# Nanobody design against a bacterial SnoaL-like domain-containing protein

Target sequence: METTQIEAKAKEFIDALHALEQGRADDANQLAALFAQNATLRNAALDNKEAEIKGADQILRFWIEYKETLGEVFSRFHHVIASDKAAGLFWTTTGVNPAGEAVNYHGSTLLQFGSEGKIEFFRGYYDTRELVVKSDS

Starting nanobody, numbered sequentially along the chain: QVQLQESGGGLVQPGGSLRLSCAASGTSVRDNAMGWYRQAPGKERELVASIMSDGTINYAESVEGRFTISRDNVKNTLYLQMNSLKPEDTAMYYCRDIEKFSWGQGTQVTVSS

Structure prediction before any mutation:
Amino acid sequence: METTQIEAKAKEFIDALHALEQGRADDANQLAALFAQNATLRNAALDNKEAEIKGADQILRFWIEYKETLGEVFSRFHHVIASDKAAGLFWTTTGVNPAGEAVNYHGSTLLQFGSEGKIEFFRGYYDTRELVVKSDS
Amino acid sequence: QVQLQESGGGLVQPGGSLRLSCAASGTSVRDNAMGWYRQAPGKERELVASIMSDGTINYAESVEGRFTISRDNVKNTLYLQMNSLKPEDTAMYYCRDIEKFSWGQGTQVTVSS
């Protein structure tokens, strides 16, 4: 795909993520729809395992859990860098989780796109120490 | 310090219209993601409409086609045009700076037959 097409697909992801962050857990459906049926998702997740999440159903479940865990957050995207295959997104996420605790961390996301413009691979990169401050949060 | 002052609420019959305004200071309606939220009695606060700094707009399904969010960057004011109002639109309506997590005090909208 052309770089400008990849930039537009990254924007679709950003817009869907914002809708989820501002809305409710079932707004995860339109975000998950941007992923290919056989897509793989990795995140520096809550557990200490490097488990990959595969397939549309598990990816939808991941985004529902994202909303339920983080609550009222907003991700500001500072830079989007695109190739003909992938986008790198650089962001800061701030807000208040359902327990009333502050959320403030930054990182990057790799999106890799298939020929049909669906996300085939997602990897979030962030320092998990920003989410855990000596007490298990 | 962010200050958000809503106005324009009131009592209206079903099918009527209202225009809400939110005068902002200590923030920029152009540069920050801004939104309208509402809370009906006994319910959680919910998004009604938002506008991103780049102009991208998002509406709740329940109001799409009836409500229009806009902003005046010169007056630093956020608007919500509410048409075809229904009893289920009855709520306290809040202006929000989404990025600074700041809320106005709210303006009451009551749609009663």

Every structure and binding outcome here is a computed prediction, and nothing is measured.

## Ser50→Glu + Arg96→Tyr

This variant is far inferior by the score to the starting design, which remains the incumbent. In that design, Ser50 in CDR2 hydrogen-bonds to target Gln22, and Arg96 in CDR3 forms a salt bridge with target Glu72. The variant has no reliable predicted pose. Removing the charge opposite Glu72 or crowding Gln22 could each be responsible.

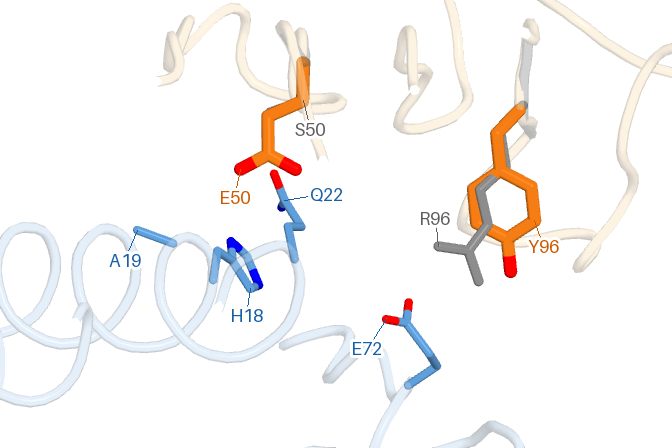
Ser50→Glu + Arg96→Tyr overlaid on the earlier pose near target His18, Ala19, Gln22 and Glu72, with old side chains gray, new ones orange and target residues blue. The close-ups each come from a single predicted structure, whose polar contacts are dashed; the text goes by what most predictions agree on, which may be fewer bonds.

## Arg96→Lys + Phe101→Tyr

By the score, this CDR3 pair is far superior, and it becomes the incumbent. Lys96 keeps the positive charge but only grazes target Glu72. Phe101 lay against target Val73, Thr94 and Gly95, whereas Tyr101 hydrogen-bonds to Glu72 and packs against it and target Val96. Binder Glu99 also gains packing against target Arg76. A hydroxyl suited to the Glu72 carboxylate may explain the gain, though neither mutation is tested alone.

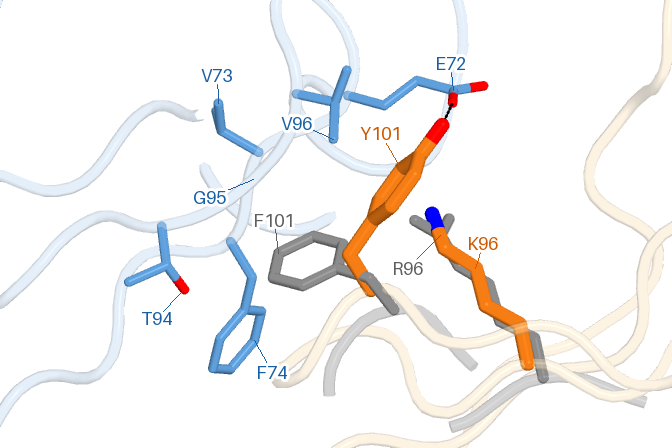
Arg96→Lys + Phe101→Tyr beside target Glu72, Phe74, Thr94 and Val96.

## Ala33→Asn + Thr56→Leu

The score puts this variant far below the incumbent, and no dependable pose emerges. Ala33 in CDR1 normally rests on target Phe74, where a larger, polar asparagine may fit poorly. In CDR2, leucine has no hydroxyl to continue the hydrogen bond from Thr56 to target Lys11.

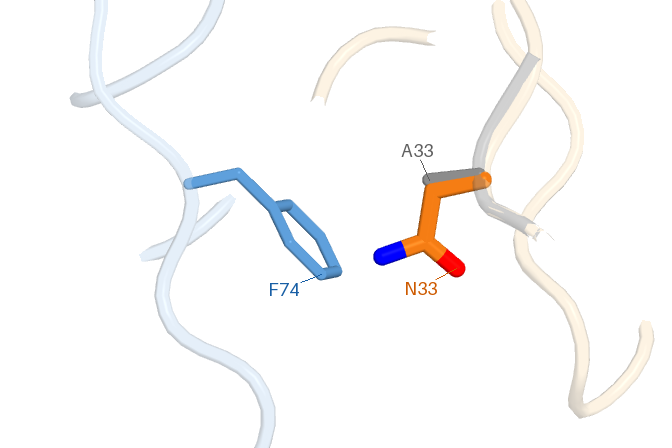
Ala33→Asn overlaid on the earlier pose beside target Phe74.

## Thr56→Tyr + Glu99→Arg

These mutations are far inferior by the score and leave the binding mode uncertain. The incumbent's Glu99, in CDR3, packs against target Phe74 and Arg76, forms a salt bridge with Arg76 and makes a backbone hydrogen bond with target Thr94. Arginine would turn that attraction into repulsion. Tyrosine may also be too long to reproduce the bond from Thr56 to target Lys11.

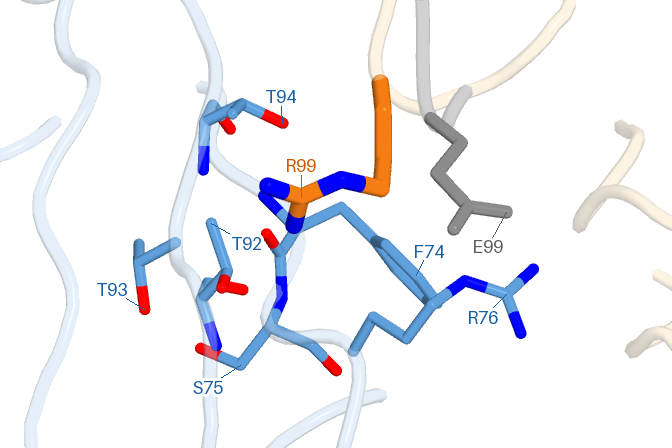
Glu99→Arg overlaid on the earlier pose near target Phe74, Arg76 and Thr94.

## Ser53→Ala + Tyr101→Arg

The result is far inferior by the score, with no trustworthy pose. Ser53 in CDR2 only brushes target Arg76, so alanine gives up little direct contact. Arginine at binder position 101 might seem a match for target Glu72, but it lacks the ring that packs against Glu72 and target Val96, plausibly the greater loss.

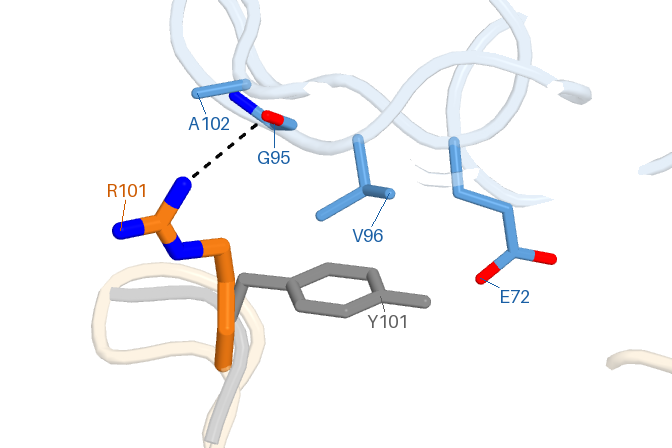
Tyr101→Arg near target Glu72, Gly95 and Val96.

## Ala33→Phe + Glu99→Tyr

This doubly aromatic variant ranks far below the incumbent and cannot be placed with confidence. Binder Ala33 and Glu99 both lie against target Phe74, so two added rings may overcrowd that surface. Tyrosine also gives up the salt bridge to target Arg76.

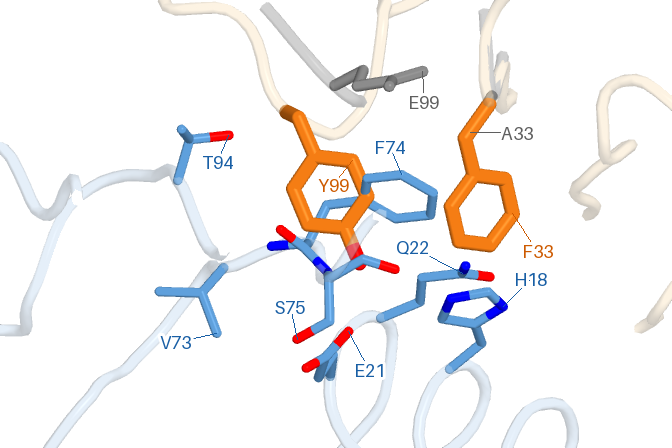
Ala33→Phe + Glu99→Tyr overlaid on the earlier pose near target His18, Gln22, Phe74 and Thr94.

## Met52→Leu + Tyr101→Phe

Although conservative, the pair is far inferior by the score, and its pose is unresolved. Met52 in CDR2 packs against target His18 and Phe74, a fit that branched leucine may not reproduce. Phenylalanine removes the hydroxyl that bonds to target Glu72. The starting design has a pose with Phe101, so that residue alone seems an incomplete explanation.

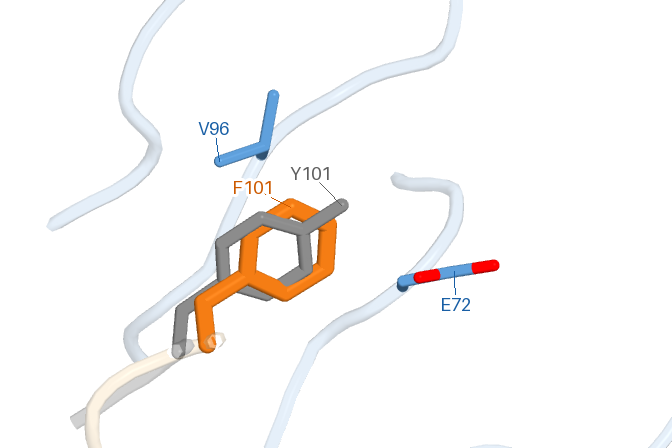
Tyr101→Phe beside target Glu72 and Val96.

## Asn32→Glu + Ser53→Gln

By the score this variant is inferior. Like the asparagine before it, Glu32 in CDR1 makes only marginal contact with target Arg76, so the added charge yields no salt bridge. Gln53 reaches farther than serine and packs against Arg76. These contacts do not explain the decline.

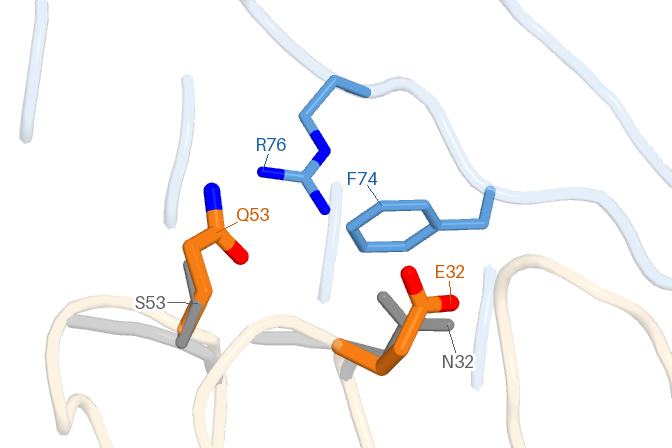
Asn32→Glu + Ser53→Gln near target Phe74 and Arg76.

## Asn32→Asp + Tyr101→Glu

This acidic pair proves far inferior by the score and has no credible pose. Binder Asn32 contributes only a faint contact with target Arg76. The likelier problem is Glu101, which replaces an aromatic hydrogen-bond donor with a negative charge next to target Glu72.

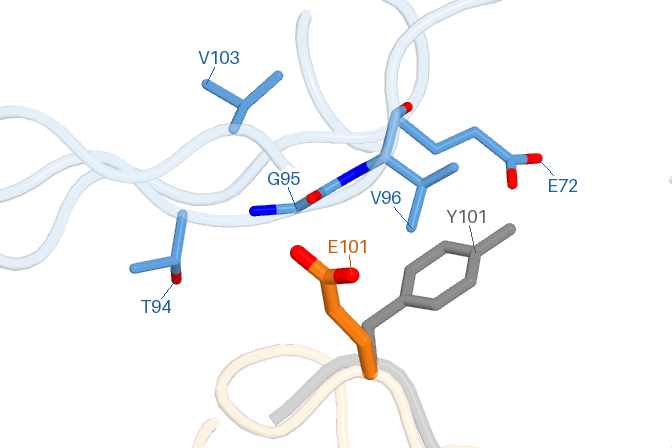
Tyr101→Glu overlaid on the earlier pose near target Glu72, Thr94, Gly95 and Val96.

## Gly55→Glu + Tyr101→Phe

The variant is inferior to the incumbent by the score. Position 55 in CDR2 has no consistent target contact with either residue. Phe101 returns to target Val73, Thr94 and Gly95 without the hydrogen bond to target Glu72, and binder Glu99 loses its packing against target Arg76. This suggests that the hydroxyl matters, although replacing glycine could also strain the loop.

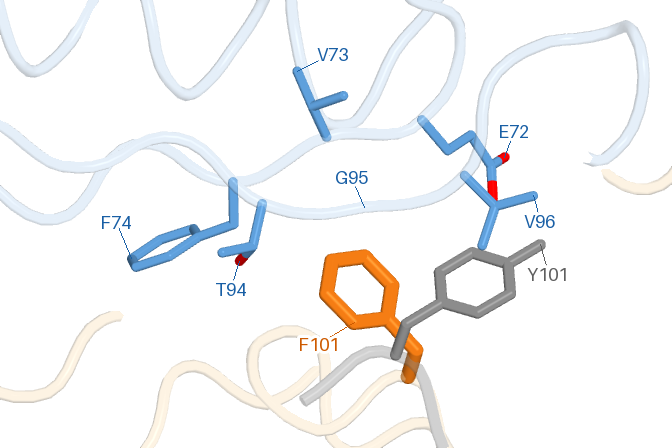
Tyr101→Phe among target Glu72, Val73, Thr94, Gly95 and Val96.

## Ser50→Leu + Thr56→Asn

The score rates this CDR2 pair inferior. Leu50 trades a hydrogen bond to target Gln22 for packing against it and target His18, while Asn56 keeps the bond to target Lys11 and adds one to target Asp15. Binder Tyr37 and Lys96 gain hydrogen bonds to Gln22, and binder Ser53 gains one to target Arg76. However, binder Asp54 loses its salt bridge with Lys11, and binder Glu99 its packing against Arg76. The losses may outweigh the new bonds.

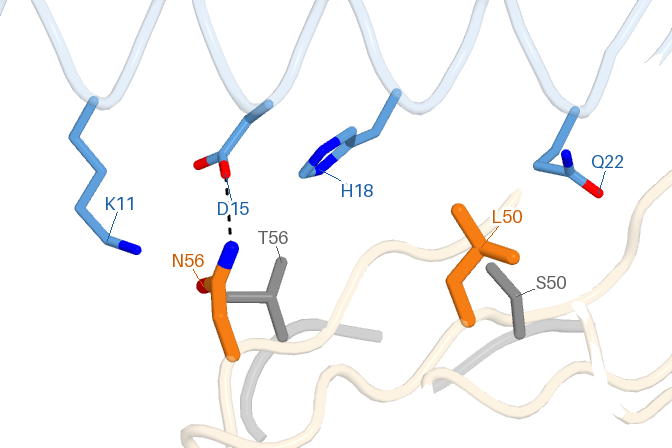
Ser50→Leu + Thr56→Asn beside target Lys11, Asp15, His18 and Gln22.

## Ser53→Asp + Asn58→Phe

This variant is superior by the score, and both CDR2 mutations carry forward. Where serine made scant contact, Asp53 forms a salt bridge with target Arg76 and packs against it and target Phe74. Asn58 only skimmed target Ala19 and Gln22, but Phe58 covers both, along with Asp15 and His18 on the same helix. Charge pairing and broader burial probably offset the packing lost between binder Ile98 and Gln22 and between binder Glu99 and Arg76.

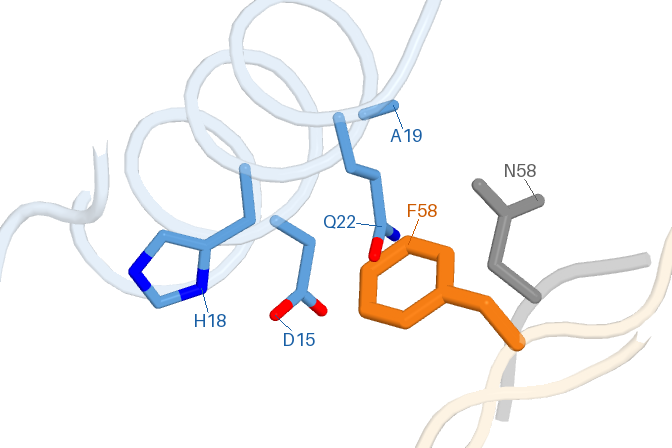
Asn58→Phe against target Asp15, His18, Ala19 and Gln22.

## Ser50→Gly + Glu99→Ser

Shortening these side chains is far inferior by the score, and no convincing pose is found. Gly50 cannot make serine's hydrogen bond to target Gln22. Ser99 has no charge for target Arg76 and less surface for target Phe74. Either loss could unsettle the interface, even with binder Asp53 available to pair with Arg76.

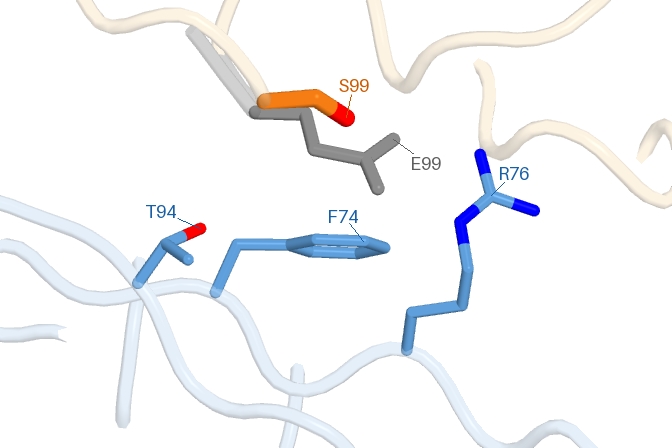
Glu99→Ser overlaid on the earlier pose near target Phe74, Arg76 and Thr94.

## Met52→Gln + Ile57→Lys

Superior by the score, this CDR2 pair becomes the incumbent. Gln52 exchanges methionine's packing against target His18 and Phe74 for a hydrogen bond to target Gln22. Framework Tyr37 of the binder gains a bond to the Gln22 backbone, and binder Ile98 packs against Gln22 again, while binder Asp53 loses its packing against target Arg76. Neither Ile57 nor Lys57 contacts the target consistently. Closer engagement of Gln22 is a plausible cause, though Lys57 may help indirectly.

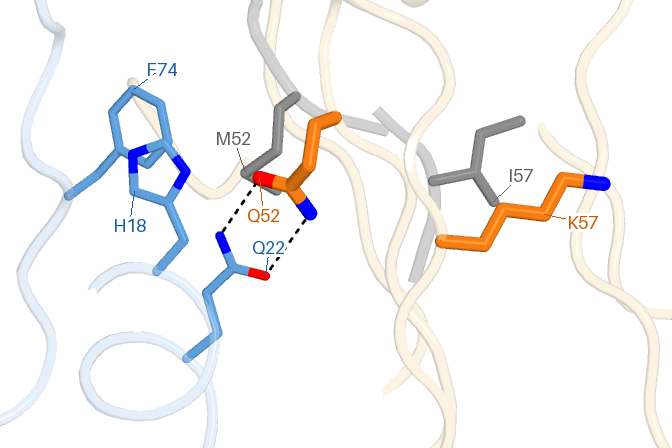
Met52→Gln + Ile57→Lys with target His18, Gln22 and Phe74.

## Phe58→Arg + Tyr101→Phe

This variant falls far below the incumbent by the score. Arg58 retains only target Ala19 from the helical patch that phenylalanine covered. Phe101 packs against target Glu72, Val73, Phe74, Thr94 and Gly95 but makes no hydrogen bond to Glu72. Binder Leu47 also loses its packing against target Gln22, as does binder Ile98 against Phe74. Both sides of the interface appear to suffer.

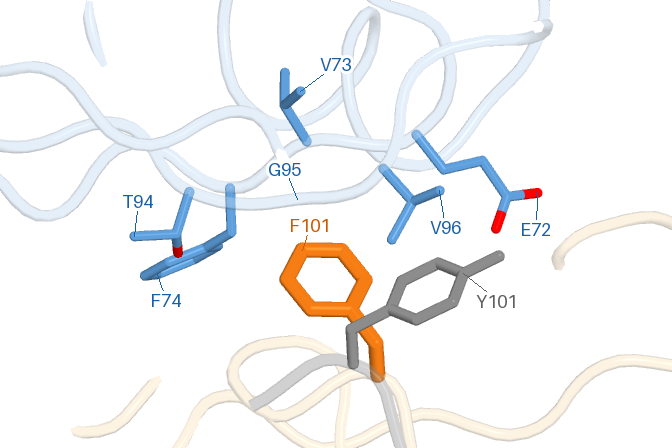
Tyr101→Phe among target Glu72, Val73, Phe74, Thr94 and Gly95.

## Asp31→Glu + Ile98→Trp

By the score the pair is far inferior, and its placement on the target is uncertain. Asp31 in CDR1 makes a backbone hydrogen bond with target Arg76, which glutamate could in principle keep. Ile98 in CDR3 fits against both target Gln22 and Phe74, where tryptophan is probably too bulky.

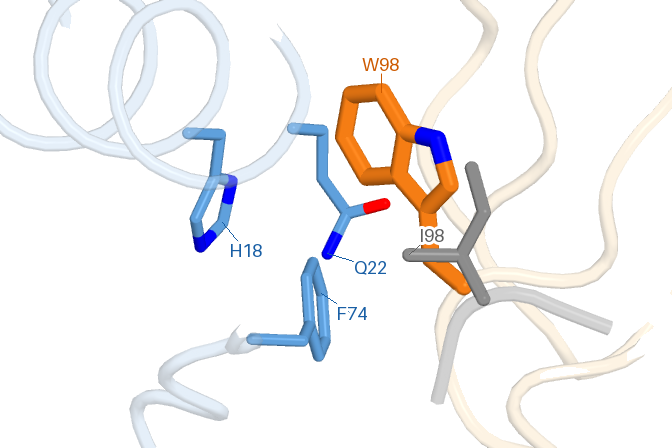
Ile98→Trp near target His18, Gln22 and Phe74.

## Asp31→Glu + Ser50→Ala

These modest mutations are far inferior by the score. Glu31 preserves the backbone hydrogen bond with target Arg76, but Ala50 loses serine's bond to target Gln22 and hardly reaches it. The contacts point to the missing hydroxyl, although a cost from Glu31 cannot be excluded.

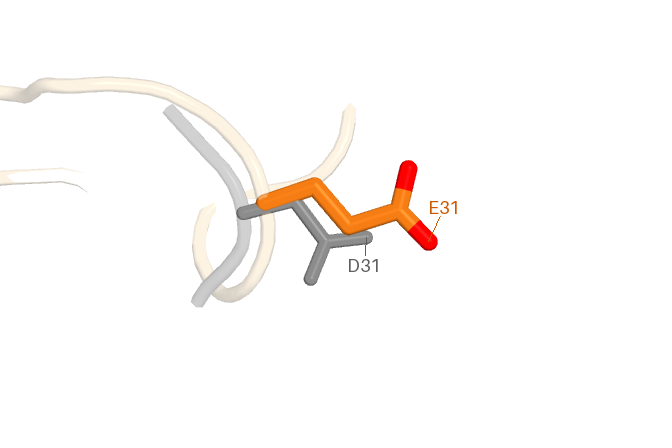
Asp31→Glu, with no target residue near enough to be drawn.

## The resulting design

The best design overall carries Met52→Gln + Ser53→Asp + Ile57→Lys + Asn58→Phe + Arg96→Lys + Phe101→Tyr. It is far superior to the start by the score, and its interface is confidently predicted. In this model, Lys96 forms a salt bridge with target Glu72.

Final sequence: QVQLQESGGGLVQPGGSLRLSCAASGTSVRDNAMGWYRQAPGKERELVASIQDDGTKFYAESVEGRFTISRDNVKNTLYLQMNSLKPEDTAMYYCKDIEKYSWGQGTQVTVSS

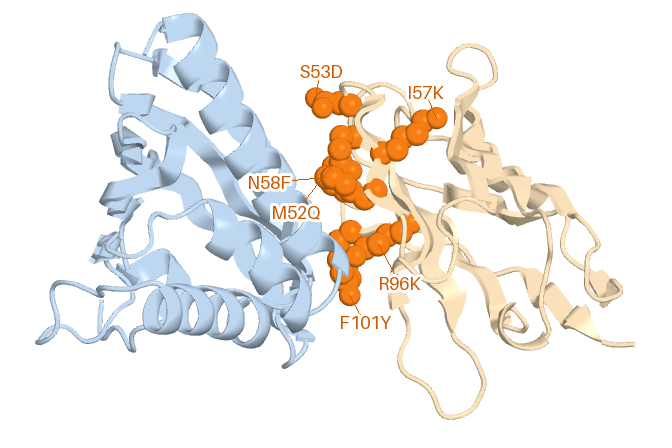
The whole final complex, with the target pale blue, the binder pale orange and side chains that differ from the start as orange spheres.

## What the target wants from a binder

On the target's helical side, the predictions favor surrounding Gln22 with hydrogen bonds from binder Tyr37, Ser50 and Gln52 and packing from binder Leu47 and Ile98. They favor an aromatic ring at binder position 58 across target Asp15, His18, Ala19 and Gln22, with binder Asp54 and Thr56 meeting target Lys11.

On the strands, they favor acidic side chains at binder positions 53 and 99 for target Arg76, alongside the backbone hydrogen bond involving binder Asp31. Target Glu72 is best matched by binder Lys96 and Tyr101, and target Phe74 by small Ala33 and medium-sized Ile98 on the binder.

The predictions disfavor bulk at binder positions 33 and 98, arginine at 58, and replacing Ser50, Thr56, Glu99 or Tyr101. Because every variant changes two residues, these single-position preferences remain inferences.